The target was the LexA repressor of Caldicellulosiruptor saccharolyticus.

Target sequence: MKKQLTKKQEEILEFIKKRIKEKGYPPAVREICEATGLKSTSTVHGHLTRLEKKGYIRRDPSKPRAIEIVDDDFYVHRNVIRLPLVGKVTAGEPILAVENIEDTITLPYDLVGTEDAFLLRVKGDSMIDAGIFDNDIIIVKRQNVAENGDIVVALIDDEATVKRFFKESDHIRLQPENKAMEPIIVKDVKILGKVIGLIRRM

Starting antibody Fv, with each chain numbered sequentially: VH: DVQLQESGPSLVKPSQTLSLTCSVTGDISSFFEWSWIRKFPGNRLEYMGFVDDEGRSYYNPSLKSRISITRDTSKNQYYLDLNSVTTEDTATYYCANDILDYWGQGTLVTVSA VL: DIVLTQSPATLSVTPGNSVSLSCRASQSVRNLLHWYQQKSHESPRLLIKYISNLESGIPSRFSGSGSGTDFTLSINSVETEDFGMYFCQQARYDPDTFGGGTKLEIK

Modelled complex:
């Protein structure tokens, strides 16, 4: 029972959808003219008004380029990535084993930059001076190496810990970013990944 | 600036075809569908259907077997034909543009023996 | 078809008082709800589009509110020129449907 579109209105709607998927913002009216073969911008505005009245788009006349697609499914597929939220890290198990995954969270791909990542909920205060607080969700790029100054997820005594990594002449220093806490000094450490982002619900 | 004017007979006999014309003047370059709406004697409004600038039509399912909406773009005229009328088709008939912000003045059509 | 139920059917008011007219949809029409005024011997006139957007030339004493299924047209300080019929219309689903109307008349 949705409102019927003319063939030209379907073309315009599909072009708008395509541009938002490709570029992240809607096309200018002149670009719609060129893509659909319409000769004037007033004709395009007429079609856009009709698409809006039929409920396929929404516009804010106070904002330039504020065309929004009215279709919840449309936005689900634009450059997103689904990442596992790891709830438990067990020594001897792959970090992404099904039993370790607590949830799955969808994020914009541009925020993460890699498909080889996971999320971990922070427990404790060891990184408060780096702005990472208890109950934050950190975005972790999976890797087994680290560079000096990286914030890493490392496995110590069969538990995951979040620290700043330093390779020094004869040891590895895992530095808390908390003035009240002492560094962890080890000869070797298993790196689970590098912290590349943070999600905090206020 | 845009004006719509309905014309046609004011009296039609039962079982005949009600035929109306909508004549449009002014700048219509931004309008792509032309609608017919009717208002019954109880103040009930019914959307009847439209014809678009590609010649496609939509008809209210309640009228689908009896209604035809067509156009003559060379005259800027749009036509309503409603077949097999009964006294229940007595109404004021309006044409309007596609978003219903421009309406004709309306024409009363009485269906009576 | 989407049924729009307007209430009251008739509303008598003394000029200068304010009124509210109700429109209820049988299912959500999102913001695709419009209001029309029709005076005696005239064509319907678009007053408000998209629930709350006043059409050009409509006095500011008219306003619209609501969401989804429940909508209200308000007239602050009714004037004698406001008497007539008021219709809501949904445009989300084909066919477009109209409410049964509210007659606003002088008390």
């Amino acid at each position: 029972m949705k409102k019927q579109l003319t063939k030209k209105q379907e073309e315009i709607l599909e072009f708008i959808k395509k541009r938002i998927k490709e570029k992240g913002y809607p096309p200018a009216v002149r670009e719609i003219c060129e893509a659909t073969g319409l000769k004037s911008t007033s004709t395009v505005h007429g079609h856009l008004t009709r698409l809006e009245k039929k409920g396929y788009i929404r516009r804010d006349p106070s904002k330039p380029r504020a065309i929004e697609i009215v279709d919840d499914d449309f936005y689900v597929h634009r450059n997103v990535i689904r990442l596992p939220l790891v709830g438990k890290v067990t020594a001897g198990e792959p970090i992404l084993a099904v039993e370790n995954i607590e949830d799955t969270i969808t994020l914009p791909y541009d925020l993460v930059g890699t498909e080889d990542a996971f999320l971990l909920r922070v427990k404790g205060d060891s990184m408060i001076d780096a702005g990472i607080f208890d109950n934050d969700i950190i975005i972790v790029k999976r890797q087994n190496v680290a560079e000096n100054g990286d914030i890493v997820v490392a496995l110590i005594d069969d538990e995951a810990t979040v620290k700043r990594f330093f390779k020094e002449s004869d040891h590895i220093r895992l530095q808390p970013e908390n003035k009240a806490m002492e560094p962890i000094i080890v000869k070797d450490v298993k790196i689970l990944g590098k912290v590349i982002g943070l999600i905090r619900r206020m | 600036d845009v004006q719509l004017q309905e014309s046609g007979p004011s009296l039609v006999k039962p079982s005949q075809t009600l035929s109306l014309t909508c004549s449009v003047t002014g700048d219509i370059s931004s309008f792509f569908e032309w609608s017919w709406i009717r208002k019954f004697p109880g103040n009930r409004l019914e959307y009847m259907g439209f014809v678009d600038d590609e010649g496609r039509s939509y008809y209210n399912p309640s009228l689908k077997s009896r209604i035809s909406i067509t156009r003559d773009t060379s005259k800027n005229q749009y036509y309503l034909d409603l077949n097999s009328v009964t006294t229940e088709d007595t109404a004021t008939y309006y044409c309007a543009n596609d978003i219903l912000d421009y309406w004709g003045q309306g024409t009363l059509v009485t269906v009576s023996a | 078809d989407i049924v729009l139920t307007q209430s009251p059917a008739t509303l008598s008011v003394t000029p200068g008082n304010s009124v509210s007219l109700s429109c209820r949809a049988s299912q959500s029409v999102r913001n695709l709800l419009h209001w029309y005024q029709q005076k005696s011997h005239e064509s319907p006139r678009l007053l408000i589009k998209y629930i709350s957007n006043l059409e050009s030339g409509i006095p500011s004493r008219f306003s619209g509110s609501g969401s989804g299924t429940d909508f209200t047209l308000s007239i602050n300080s009714v004037e004698t020129e406001d008497f007539g019929m008021y219709f809501c219309q949904q445009a989300r689903y084909d066919p477009d449907t109209f409410g049964g109307g509210t007659k606003l008349e002088i008390k």

All structures and changes in binding described here were predicted by computation, and none was measured.

## Candidate 1: heavy Ser29

The heavy Ser29 to Ala variant looked, in the prediction, like neither a better nor a worse binder than the template, the best design so far. This CDR-H1 serine only grazed target Thr43, and alanine did the same, suggesting that the hydroxyl contributed little. Elsewhere, light Tyr50 gained a hydrogen bond to the backbone of target Glu52, without evident benefit. The starting design remained the template.

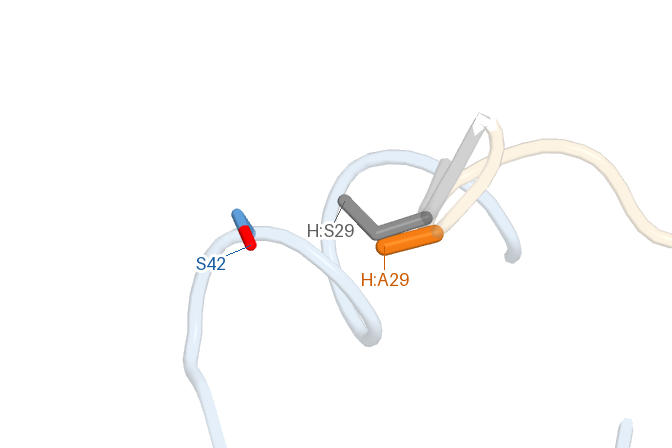
Heavy Ser29 to Ala near target Ser42, with the old side chain in gray, the new one in orange and the target in blue. In every panel, a dashed line is a polar contact in that particular model; the text follows the consensus of the predictions, so the two can differ.

## Candidate 2: light Ala91

When introduced into the template, light Ala91 to Gly improved predicted binding to the target. Both residues made only marginal contact from CDR-L3 with target Lys3, Lys53 and Lys54. The new contact arose on the other chain, where heavy Tyr58 packed against target Gln4. Removing a methyl group may have given the loop more room or freedom to settle, although the local contacts did not establish this. The mutation was carried forward.

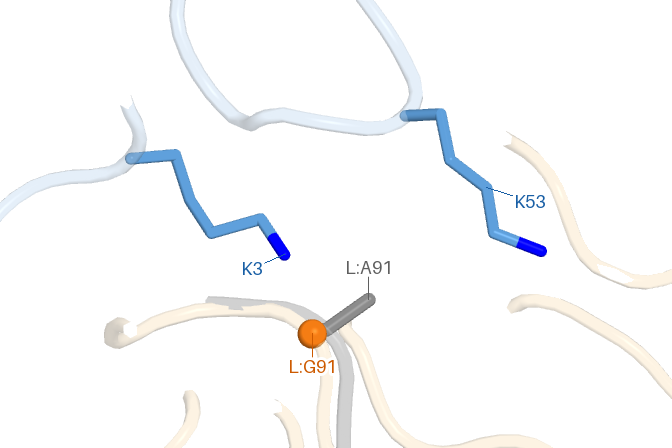
Light Ala91 to Gly, with target Lys3 and Lys53.

## Candidate 3: light Leu32

Upon mutation of light Leu32 to Lys, the complex was predicted to form much less readily. The leucine, in CDR-L1, had packed against Gly55 in a target loop, where the lack of a side chain lets a nonpolar group approach the backbone. The lysine variant could not be placed on the target with confidence. A positive charge was plausibly a poor substitute so near target Lys53 and Lys54, but the loss of leucine's shape could have mattered as much. Leucine was retained.

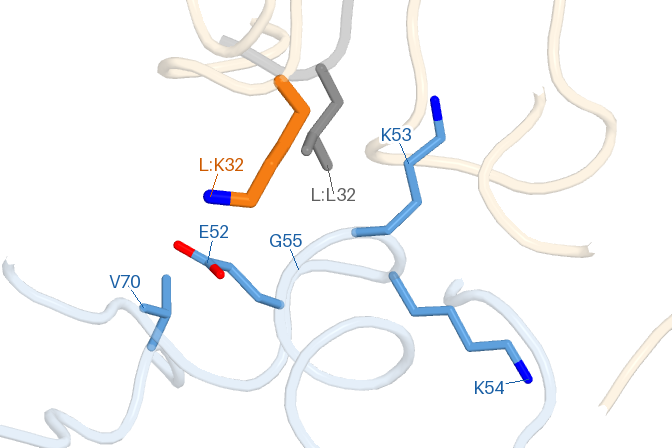
Light Leu32 to Lys, with target Glu52, Lys53, Lys54, Gly55 and Val70.

## Candidate 4: heavy Ile99

With the template as the baseline, heavy Ile99 to Leu raised predicted affinity. In the template, this CDR-H3 isoleucine packed against Arg50 and Lys53 on a target helix and made a backbone hydrogen bond to Lys53. Leucine lost that bond but packed against target Thr49 as well as the other two residues, while heavy Phe50 gained contact with target Gln4.

Arginine and lysine have long hydrocarbon stems that can support a nonpolar partner. Leucine branches one carbon farther from the backbone than isoleucine and may have fitted those stems better. This candidate became the template.

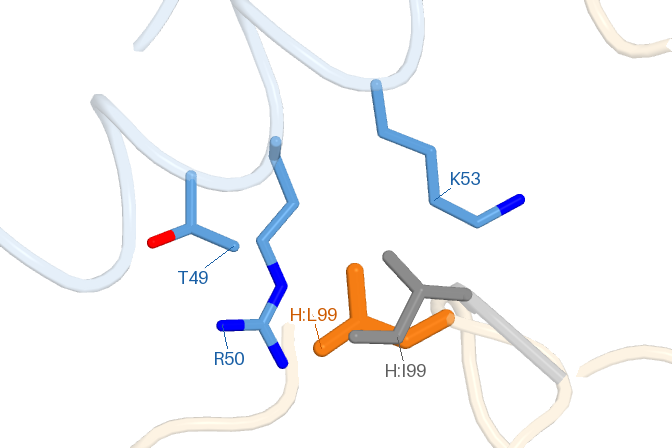
Heavy Ile99 to Leu, with target Thr49, Arg50 and Lys53.

## Candidate 5: heavy Ser30

The heavy Ser30 to Thr variant was predicted to bind about as well as the template. This CDR-H1 position formed a hydrogen bond to target Arg50 through its backbone, both before and after the mutation. Because the bond did not use the binder's side chain, an extra methyl group could apparently be accommodated without gain or loss. Serine stayed.

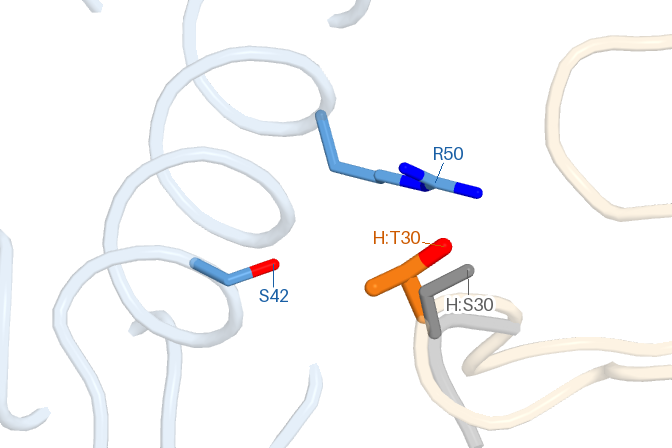
Heavy Ser30 to Thr, with target Ser42 and Arg50.

## Candidate 6: heavy Phe50

Introducing heavy Phe50 to Gly impaired predicted binding. The phenylalanine, in CDR-H2, had packed against Gln4 near the target's amino terminus, whereas glycine made no stable contact with the target. The lost packing was not necessarily the cause. Glycine also makes the backbone more flexible, and removing the entire side chain may have left the surrounding binder residues poorly supported. The mutation was discarded.

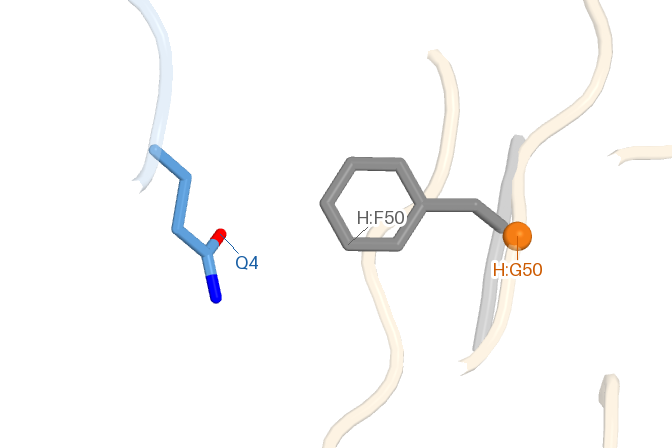
Heavy Phe50 to Gly, with target Gln4.

## Candidate 7: heavy Leu99

Upon mutation of heavy Leu99 to Phe, the modelled complex formed far less readily. Phenylalanine packed against the same target residues as leucine, Thr49, Arg50 and Lys53, so the identity of the partners did not explain the decline. A large, rigid ring may have fitted poorly against a stretch of helix that accommodated the smaller aliphatic side chains. The template kept leucine.

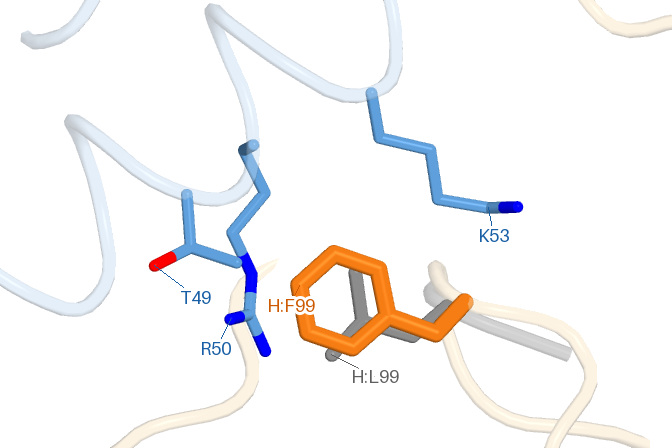
Heavy Leu99 to Phe, with target Thr49, Arg50 and Lys53.

## Candidate 8: heavy Asp98

Relative to the template, heavy Asp98 to Asn sharply lowered predicted affinity. The aspartate, in CDR-H3, had packed against target Arg50 and formed a salt bridge with it. With asparagine, no reliable arrangement of the complex emerged. The two side chains are nearly the same size, but the amide carries no charge, so the comparison pointed to the salt bridge as an anchor of the interface. Aspartate was retained.

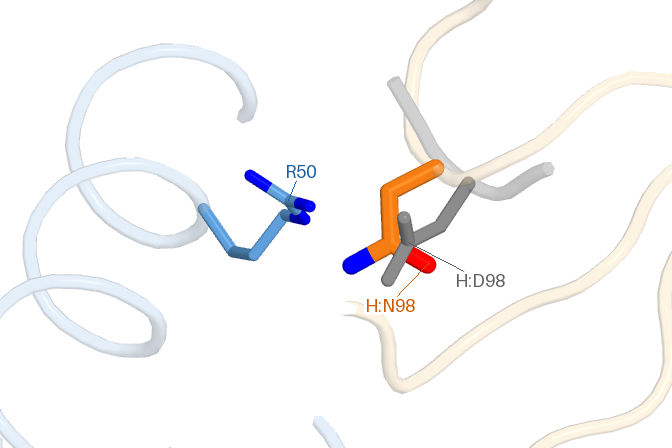
Heavy Asp98 to Asn, with target Arg50.

## Candidate 9: light Leu32

The light Leu32 to Val variant looked like a much worse binder than the template in the prediction. Leucine had rested against target Gly55, but the valine variant's position on the target was too uncertain to assign contacts. Since valine is uncharged, repulsion could not account for both this result and that of lysine. Valine is shorter than leucine and may simply have been unable to fill the same space. The template was unchanged.

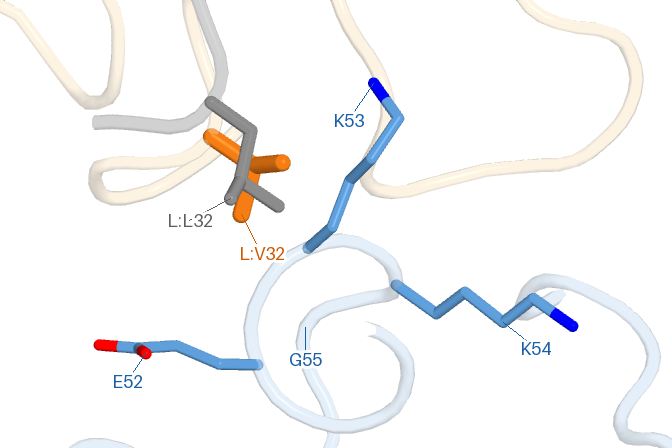
Light Leu32 to Val, with target Glu52, Lys53, Lys54 and Gly55.

## Candidate 10: light Leu32

When placed in the template, light Leu32 to Ile weakened predicted binding, though less severely than valine or lysine had. Isoleucine preserved the packing against target Gly55. It matches leucine in size but, like valine, branches next to the backbone. Together, the three substitutions suggested that this site preferred both the bulk and the particular branching of leucine, which was kept.

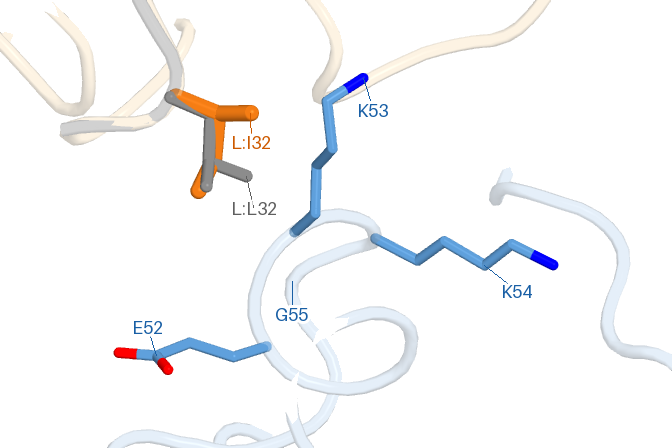
Light Leu32 to Ile, with target Glu52, Lys53, Lys54 and Gly55.

## Candidate 11: light Gly91

Upon mutation of light Gly91 to Asp, the complex was expected to form much less readily. Glycine had lain at the fringe of target Lys3, Lys53 and Lys54, which might have seemed good partners for an acid, yet the aspartate variant had no dependable binding geometry. The order of preference, glycine over alanine over aspartate, was consistent with limited space or a loop conformation that favored glycine. Nearby opposite charges were evidently not enough, and glycine stayed.

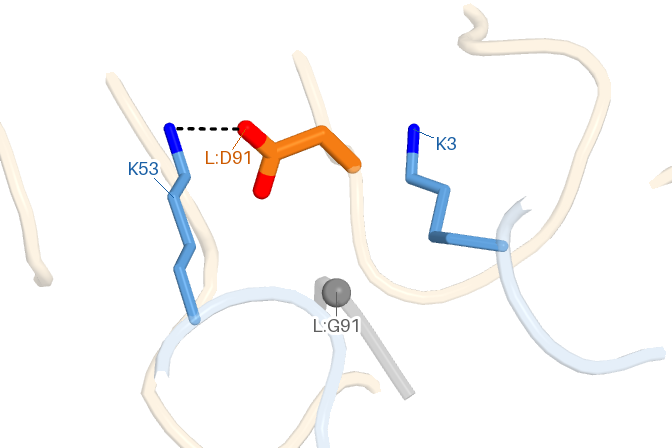
Light Gly91 to Asp, with target Lys3 and Lys53.

## Candidate 12: light Asp94

Against the template baseline, light Asp94 to Val lowered predicted affinity. This CDR-L3 aspartate had packed against target Lys3, formed a salt bridge with it and donated or accepted hydrogen bonds at the backbones of target Met1 and Gln4. Valine kept the backbone-to-backbone bond with Met1 and packed against Met1 and Lys3, but lost both the salt bridge and the bond to Gln4. The added nonpolar contact apparently could not replace the two polar interactions, and the mutation was not adopted.

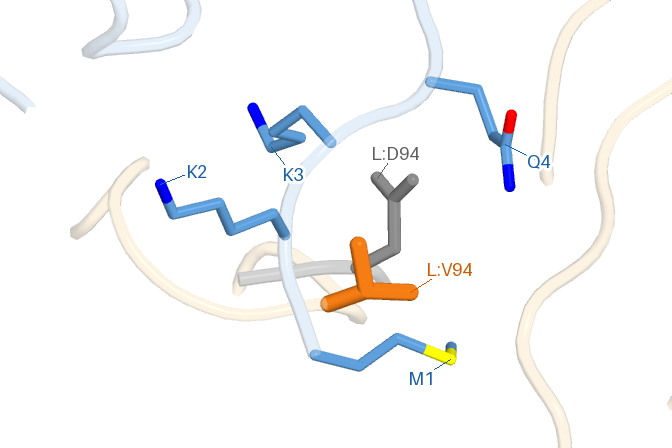
Light Asp94 to Val, with target Met1, Lys2, Lys3 and Gln4.

## Candidate 13: heavy Phe50

The heavy Phe50 to Asn variant was predicted to be a better binder than the template. Asparagine gave up the ring's packing against target Gln4 and made no lasting target contact of its own. Nearby, the backbone of heavy Ser57 gained a hydrogen bond to Gln4, while heavy Arg56 lost its packing against target Thr6.

Glycine had also given up the ring's contact, with the opposite outcome, so that contact could not explain both results. A modest polar side chain may have supported CDR-H2 while letting it settle differently against the target. This candidate became the template.

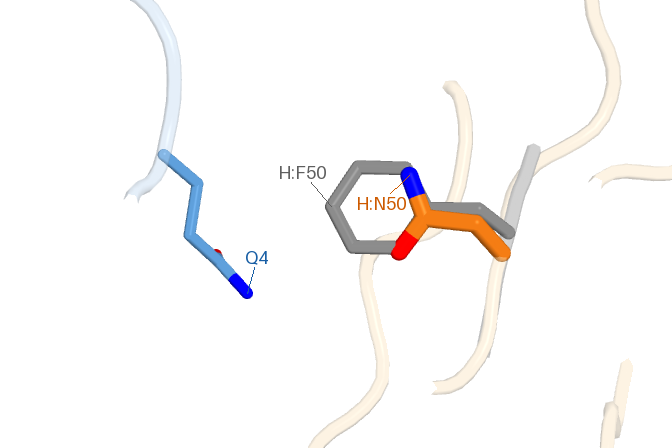
Heavy Phe50 to Asn, with target Gln4.

## Candidate 14: light Asn31

Introducing light Asn31 to Asp had no appreciable effect on predicted binding. Neither residue at this CDR-L1 position held a consistent contact with the target. Although the target offered several basic side chains, an added negative charge without a close partner seemed to contribute little. Asparagine remained.

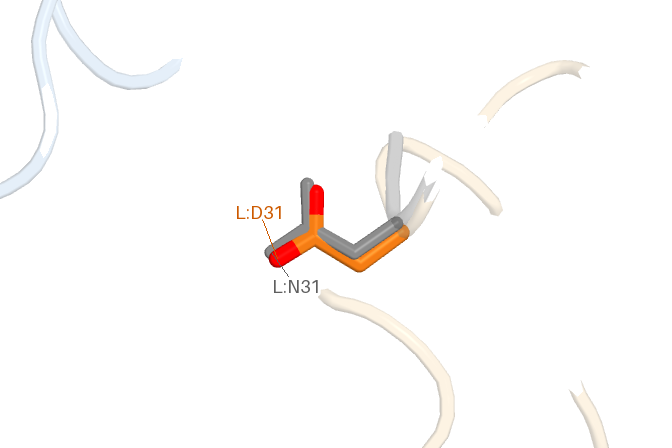
Light Asn31 to Asp, with no target residue close enough to be drawn.

## Candidate 15: heavy Tyr58

Upon mutation of heavy Tyr58 to Leu, the modelled complex formed about as readily as before. Both side chains packed against target Gln4 from CDR-H2. The contact therefore appeared to need neither the aromatic ring nor its hydroxyl, and another bulky side chain could serve. The template kept tyrosine.

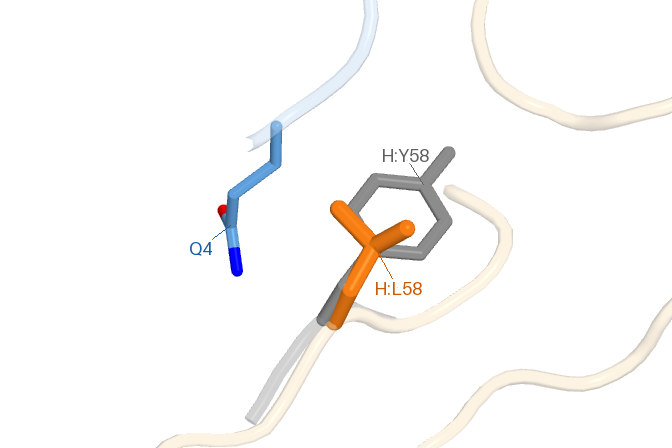
Heavy Tyr58 to Leu, with target Gln4.

## Candidate 16: heavy Glu54

Heavy Glu54 to Asp kept predicted affinity near the template's baseline. In the starting design, this CDR-H2 glutamate had hydrogen bonded to the backbone of target Lys7 and Lys8, but in the current template it only brushed them. The shorter aspartate kept the charge and brushed Lys7 alone. There was probably little interaction left to lose, and glutamate was retained.

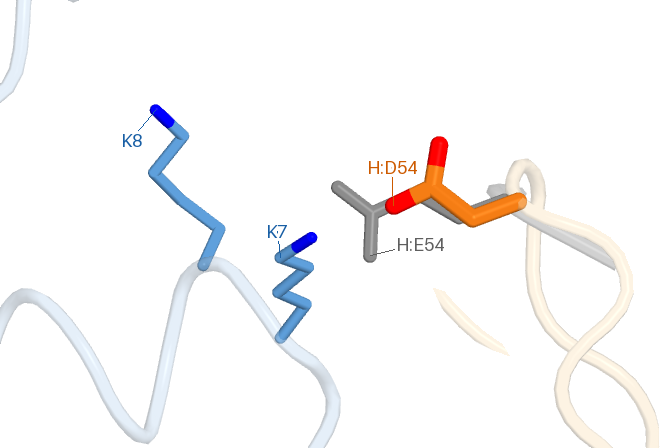
Heavy Glu54 to Asp, with target Lys7 and Lys8.

## What the predictions favored

The best design was candidate 13, which combined light Ala91 to Gly, heavy Ile99 to Leu and heavy Phe50 to Asn. It was predicted to bind far better than the starting design, although its interface was modelled with only moderate confidence.

Final sequence: VH: DVQLQESGPSLVKPSQTLSLTCSVTGDISSFFEWSWIRKFPGNRLEYMGNVDDEGRSYYNPSLKSRISITRDTSKNQYYLDLNSVTTEDTATYYCANDLLDYWGQGTLVTVSA VL: DIVLTQSPATLSVTPGNSVSLSCRASQSVRNLLHWYQQKSHESPRLLIKYISNLESGIPSRFSGSGSGTDFTLSINSVETEDFGMYFCQQGRYDPDTFGGGTKLEIK

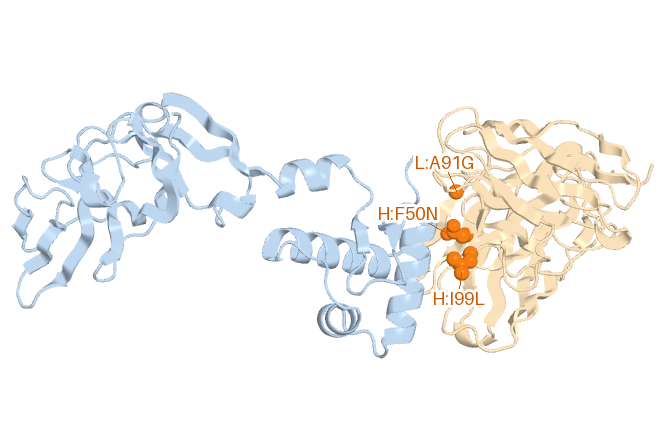
The final complex, with the target in pale blue, the binder in pale orange and the side chains that differ from the start as orange spheres.

The predictions favored a binder that gripped two parts of the target. At the helix bearing target Arg50, they called for a negative charge at heavy 98 and leucine at heavy 99, lying against target Thr49, Arg50 and Lys53. Leucine was also preferred at light 32, over target Gly55 just beyond the helix. Heavy Phe32, heavy Glu33 and light Tyr50 contacted this helix too, but were never mutated.

At the target's amino terminus, the predictions favored aspartate at light 94, pairing with target Lys3 and bonding to the backbone of Gln4, with the untested light Asp96 providing another salt bridge to Lys3. Glycine at light 91 and asparagine at heavy 50 were preferred despite little or no direct contact. Heavy 29, 30, 54 and 58 and light 31 each tolerated the one substitution tried.

The changes to avoid, by these predictions, were neutralizing heavy Asp98 or light Asp94, putting an aromatic ring at heavy 99, replacing light Leu32 with lysine or a residue branched next to the backbone, placing aspartate at light 91 and reducing heavy 50 to glycine.